Interviewer: The nanobody covers a largely helical, hydrophobic patch with polar edges on a bacterial polyketide cyclase.

The target sequence is: MAVANIKVTLNCPIEKVWDKVTDLRDFGWRSDIKDIKIIDDKNFVEITKDGIETNFKVIECTKHQCWSFEIENANIKGTWIGKFYSNGDKTTLDFTENIISKKFIFKPFVGLYLRNQQKLYFKDLKEVLNCEEASHVQVL

The starting binder is: EVQLVESGGGLVQPGRSLTLSCAASGFTSIPDNMGWYRQAPGKQRELVAAILAAFTNYADSVKGRFTISRDNAKNSIYLQMNSLRPEDTALYYCAAVEFAFNKVYWGQGTQVTVSS

With residues numbered sequentially along each chain, how do they meet?

Designer: The binder's framework and CDR3 cover target Ile105, Phe106 and Phe109, while CDR2 lies along target Leu112 and Asn116. All structures and binding effects here come from computation, not measurement.

Interviewer: Binder Glu98, in CDR3, has no stable target contact. What does Glu98Ser do?

Designer: It is predicted to improve binding, so this mutant becomes the incumbent, the design that further mutations build on. Serine only grazes target Phe106, which hardly explains the gain.

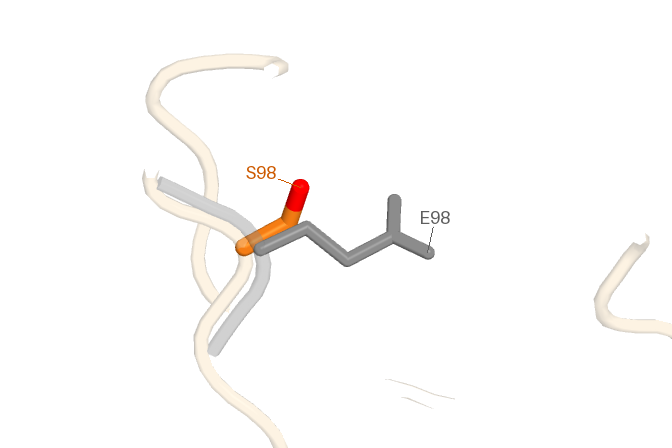
Glu98Ser, with the old side chain gray and the new orange; target residues, otherwise blue, are too distant to appear. These views use one predicted model apiece and draw its polar contacts as dashes; only those that persist from model to model count as bonds in the text.

Interviewer: CDR3's Asn102 hydrogen-bonds to target Lys103 and rests against Phe106. What about Asn102Thr?

Designer: It is predicted to impair binding severely. Threonine barely reaches those residues, and binder Phe99 loses its packing against target Asn75. The lost hydrogen bonds may matter in this version of the loop.

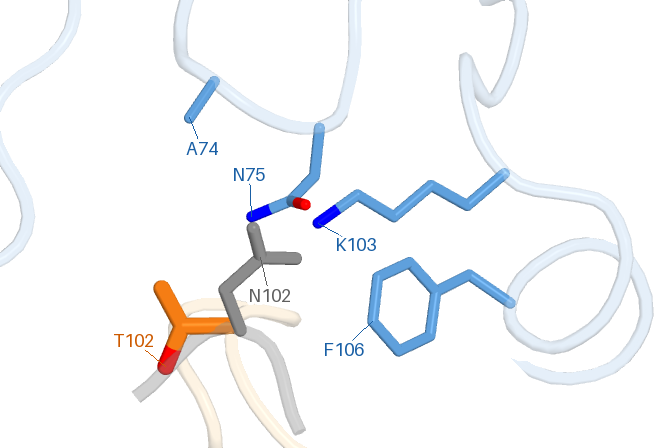
Asn102Thr beside target Asn75, Lys103 and Phe106.

Interviewer: CDR1's Met34 brushes target Phe109, and CDR3's Val104 sits against target Ile105 and Phe106. How does Met34Ser + Val104Phe fare?

Designer: Predicted binding is greatly impaired, and no reliable pose emerges. Phenylalanine may crowd the interface, or serine may loosen the binder's core.

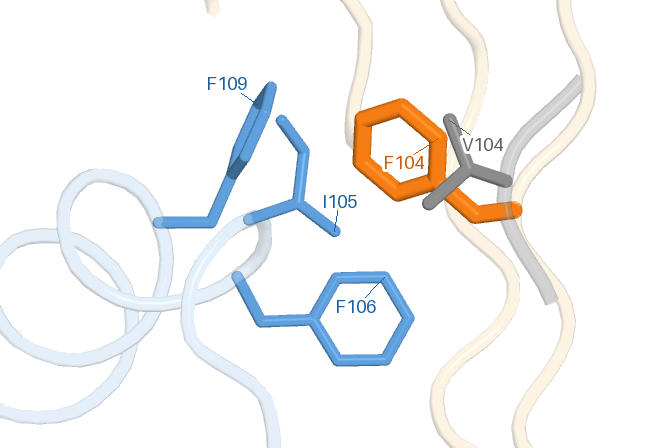
Val104Phe with target Ile105, Phe106 and Phe109.

Interviewer: And Asn102Tyr, replacing the asparagine bonded to target Lys103?

Designer: That is predicted to impair binding. Tyrosine touches target Ala74, Asn75, Lys103 and Phe106, but broader packing apparently fails to replace the hydrogen bonds.

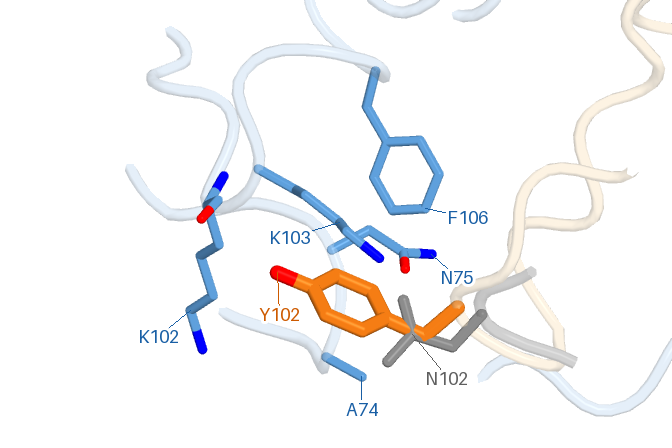
Asn102Tyr among target Ala74, Asn75, Lys103 and Phe106.

Interviewer: In CDR2, Ala50 meets target Phe109 and Thr56 skims target Leu112, while CDR3's Ser98 grazes target Phe106. What of Ala50Leu + Thr56Asp + Ser98Gly?

Designer: Together they are predicted to impair binding sharply. There is no dependable pose to inspect. Leucine may be too large here, though the added charge or glycine's flexibility could contribute.

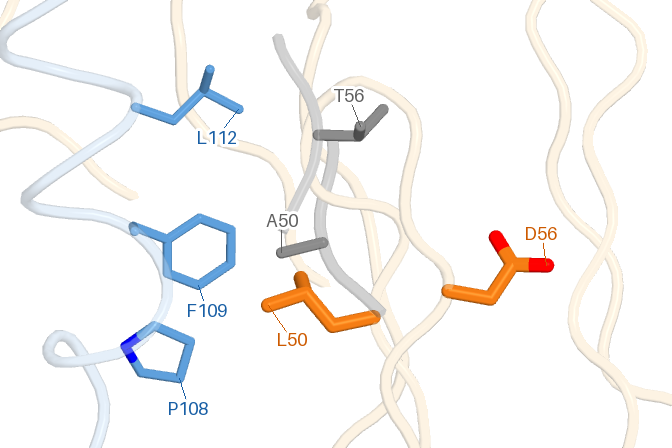
Ala50Leu + Thr56Asp near target Pro108, Phe109 and Leu112.

Interviewer: CDR2's Leu52 contacts target Leu112, Tyr113 and Asn116, and CDR3's Ala100 contacts target Asp50. What does Leu52Arg + Ala100Leu do?

Designer: Predicted binding is about unchanged, so the incumbent stays. Arginine keeps target Leu112 and Tyr113, and leucine meets target Gly51. Binder Asn57 loses its hydrogen bond to target Pro108, perhaps offset by one from binder Thr56's backbone to target Arg115.

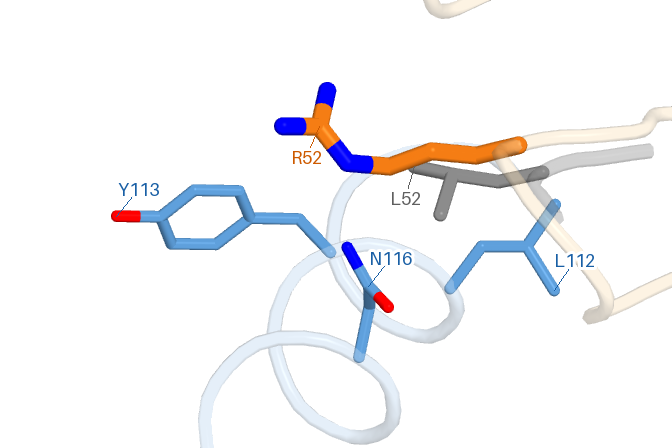
Leu52Arg with target Leu112, Tyr113 and Asn116.

Interviewer: Ala54, in CDR2, makes no lasting contact. What about Ala54Glu?

Designer: This mutation is predicted to improve binding and is carried forward. Glutamate forms a salt bridge with target Lys119, so pairing charges at the patch's edge probably supplies the gain.

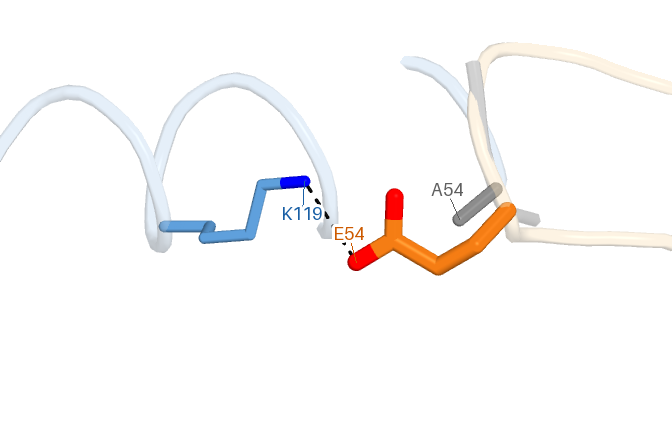
Ala54Glu with target Lys119.

Interviewer: And Leu52His, where leucine lies against target Leu112, Tyr113 and Asn116?

Designer: Computed binding holds level, and leucine stays. Histidine keeps those contacts and hydrogen-bonds to target Asn116, which may only repay the cost of taking a polar group out of water.

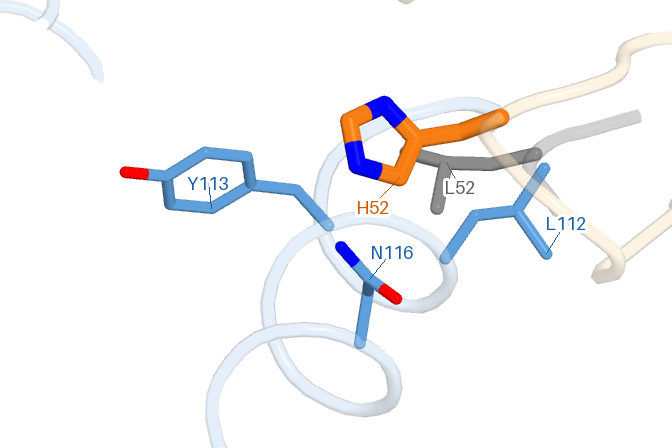
Leu52His beside target Leu112, Tyr113 and Asn116.

Interviewer: Binder Glu54 now pairs with target Lys119. What happens with Glu54Gly?

Designer: The prediction is impaired binding. Glycine, like alanine, makes no steady contact, supporting the salt bridge as the reason glutamate helps.

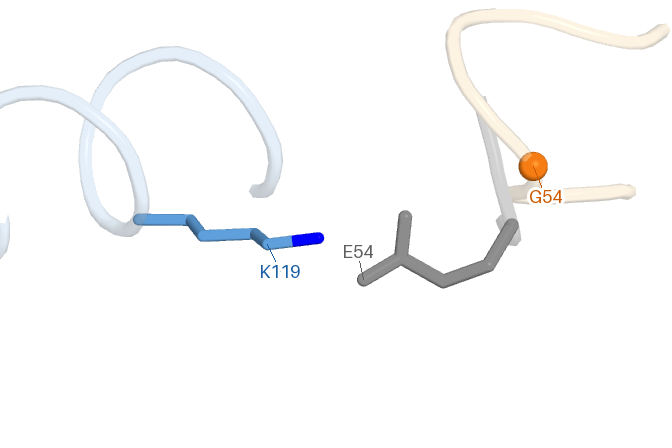
Glu54Gly with target Lys119.

Interviewer: CDR1's Pro31 has no stable contact, and binder Asn102 still bonds to target Lys103. How about Pro31Ile + Asn102Thr?

Designer: The pair is predicted to improve binding and joins the incumbent. Threonine hydrogen-bonds to target Asn75 and packs against Lys103 and Phe106, while isoleucine finds no steady partner. Threonine fared badly earlier, so its effect seems to depend on context, which now includes binder Ile31 and Glu54.

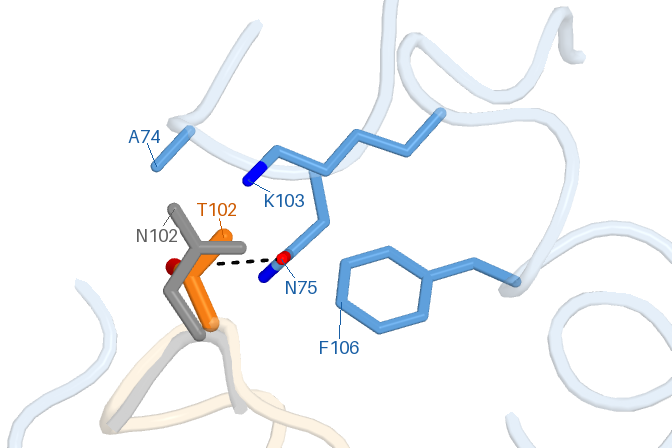
Asn102Thr among target Ala74, Asn75, Lys103 and Phe106.

Interviewer: In CDR1, Ile30 lacks a steady partner and Asn33 touches target Phe109, while binder Val104 meets target Ile105 and Phe106. What of Ile30Ser + Asn33Gly + Val104Ala?

Designer: Little changes in predicted binding, and none is kept. Glycine only brushes target Phe109, and alanine retains just Ile105. A new backbone hydrogen bond from binder Thr102 to target Lys103 may compensate.

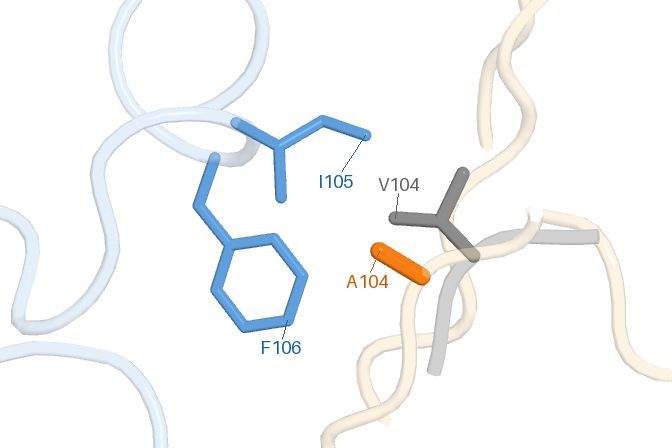
Val104Ala with target Ile105 and Phe106.

Interviewer: Consider Ala50Ile + Ala100Leu + Val104Ile. The old residues respectively meet target Phe109, skim Asp50 and Ile52, and cover Ile105 and Phe106.

Designer: This mutant is predicted to impair binding heavily. Binder Ile50 reaches target Pro108, Phe109 and Leu112, binder Leu100 meets target Ile52 and Tyr113, and binder Ile104 keeps valine's partners. Yet binder Tyr37 and Phe55 lose packing against target Ile105 and Leu112, respectively. The added bulk may shift the whole binder.

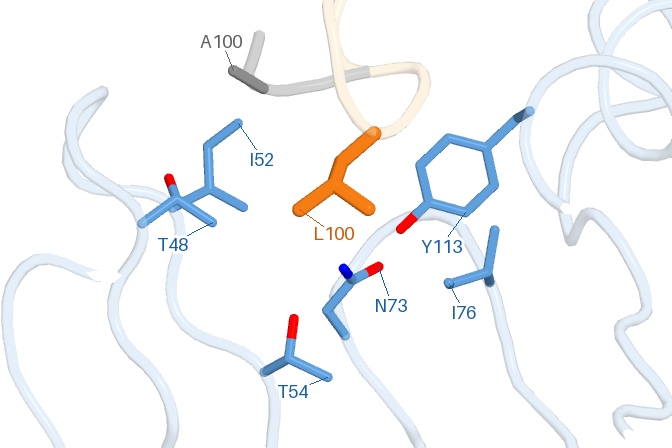
Ala100Leu near target Thr48, Ile52 and Tyr113, with the old binder laid onto the new pose.

Interviewer: CDR1's Asp32 touches target Tyr113 and lies near target Asp50. Binder Asn33 meets target Phe109, and CDR3's Phe101 has no stable contact. What does Asp32Leu + Asn33Gly + Phe101Arg do?

Designer: Binding is predicted to improve, and all three are kept. Leucine retains target Tyr113, glycine grazes Phe109, and arginine has no steady partner. Binder Thr102 gains a backbone bond to target Lys103, though binder Phe99 loses some packing. Relief of repulsion from target Asp50 is plausible, but no mutant isolates it.

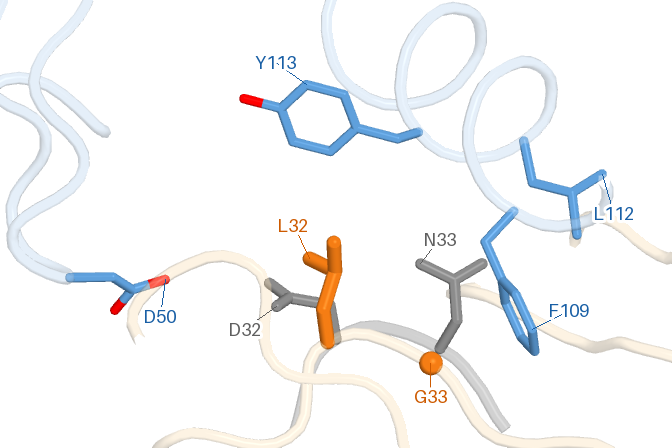
Asp32Leu + Asn33Gly with target Asp50, Phe109 and Tyr113.

Interviewer: In CDR2, Leu52 spans target Leu112, Tyr113 and Asn116, with binder Ala53 and Thr56 brushing Asn116 and Leu112. What about Leu52Val + Ala53Val + Thr56Lys?

Designer: The predictions show no real difference, so the incumbent stands. Binder Val52 keeps only target Leu112, which lysine barely reaches. Binder Val53 takes up target Asn116, perhaps balancing the loss.

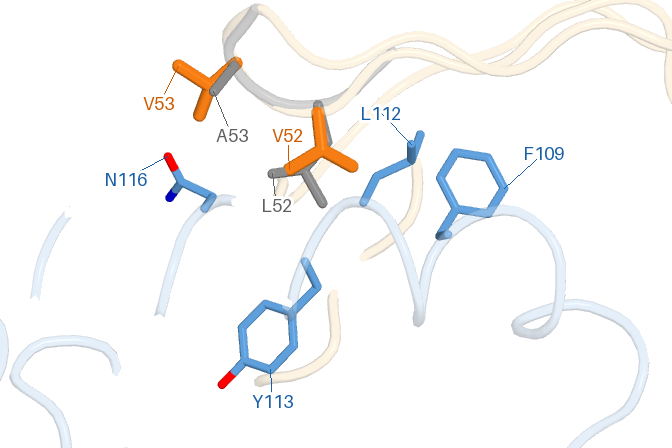
Leu52Val + Ala53Val beside target Leu112, Tyr113 and Asn116.

Interviewer: Binder Met34 skims target Phe109, and CDR2's Phe55 lies across target Leu112, Arg115 and Asn116. How does Met34Arg + Phe55Tyr compare?

Designer: Expected binding is much the same, and neither is adopted. Both keep the old contacts, tyrosine presumably because it preserves the ring.

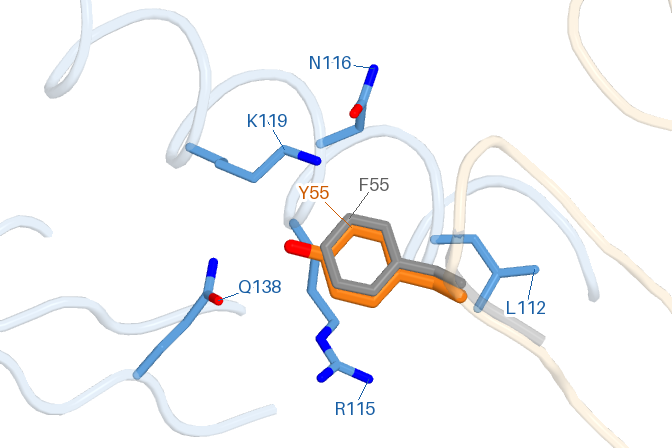
Phe55Tyr with target Leu112, Arg115, Asn116 and Lys119.

Interviewer: CDR2's Asn57 hydrogen-bonds to the backbone of target Pro108 and touches Leu112. What does Asn57Pro do?

Designer: It is predicted to impair binding drastically, leaving no trustworthy pose. Proline cannot donate that bond and may distort the binder's backbone.

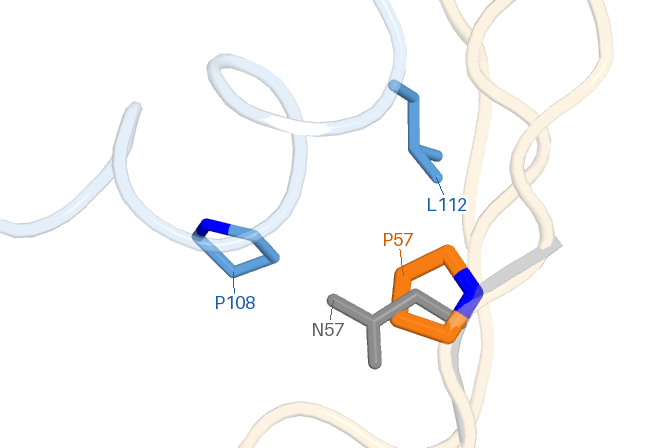
Asn57Pro near target Pro108 and Leu112, with the mutant laid onto the earlier pose.

Interviewer: And Met34Phe + Phe55Ser, where the methionine grazes target Phe109 and the old ring covers target Leu112, Arg115 and Asn116?

Designer: That combination is predicted to impair binding, so the incumbent stays. Binder Phe34 only skims target Phe109, while serine keeps just Leu112. Binder Glu54 loses packing against target Lys119, and binder Thr102 its backbone bond to target Lys103. The missing ring is a likely cause, although position 34 may contribute.

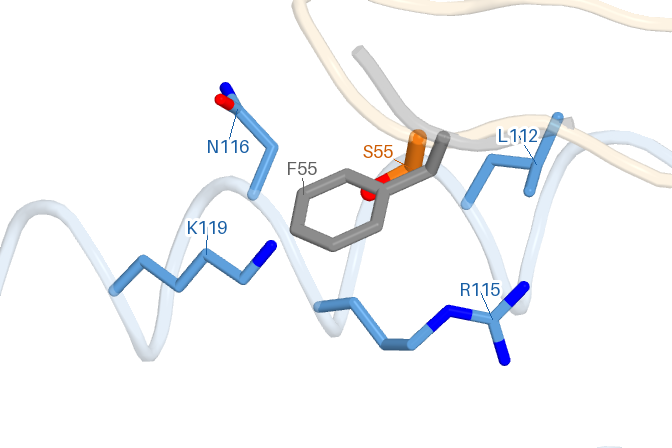
Phe55Ser with target Leu112, Arg115, Asn116 and Lys119.

Interviewer: Which design comes out best overall?

Designer: The best carries Pro31Ile + Asp32Leu + Asn33Gly + Ala54Glu + Glu98Ser + Phe101Arg + Asn102Thr and is predicted to bind far better than the start, with a confidently modelled interface.

Its sequence is: EVQLVESGGGLVQPGRSLTLSCAASGFTSIILGMGWYRQAPGKQRELVAAILAEFTNYADSVKGRFTISRDNAKNSIYLQMNSLRPEDTALYYCAAVSFARTKVYWGQGTQVTVSS

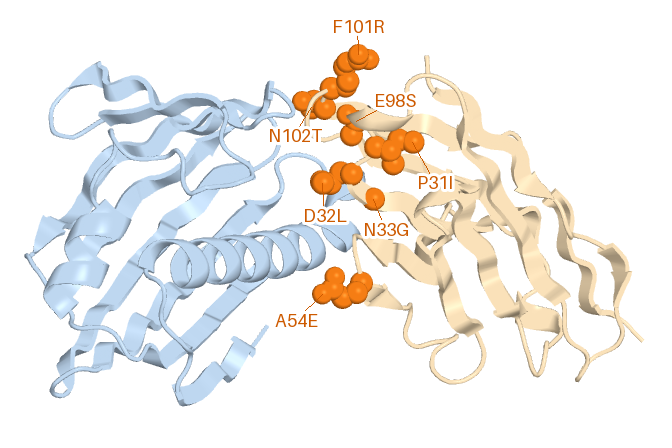
The final complex, target pale blue and binder pale orange, with changed side chains as orange spheres.

Interviewer: What does this target want from a binder?

Designer: The predictions favor hydrophobic cover for target Ile105, Phe106 and Phe109, supplied by binder Tyr37, Val97, Phe99, Val104 and Trp106. In CDR2 they favor a small residue at 50, glutamate at 54 facing target Lys119, an aromatic ring at 55 and asparagine at 57, while 52 is tolerant. At binder position 102 they prefer a compact side chain that forms hydrogen bonds in its particular context. They argue against proline at 57, combined added bulk around 50 and 104, and, less certainly, negative charge near target Asp50.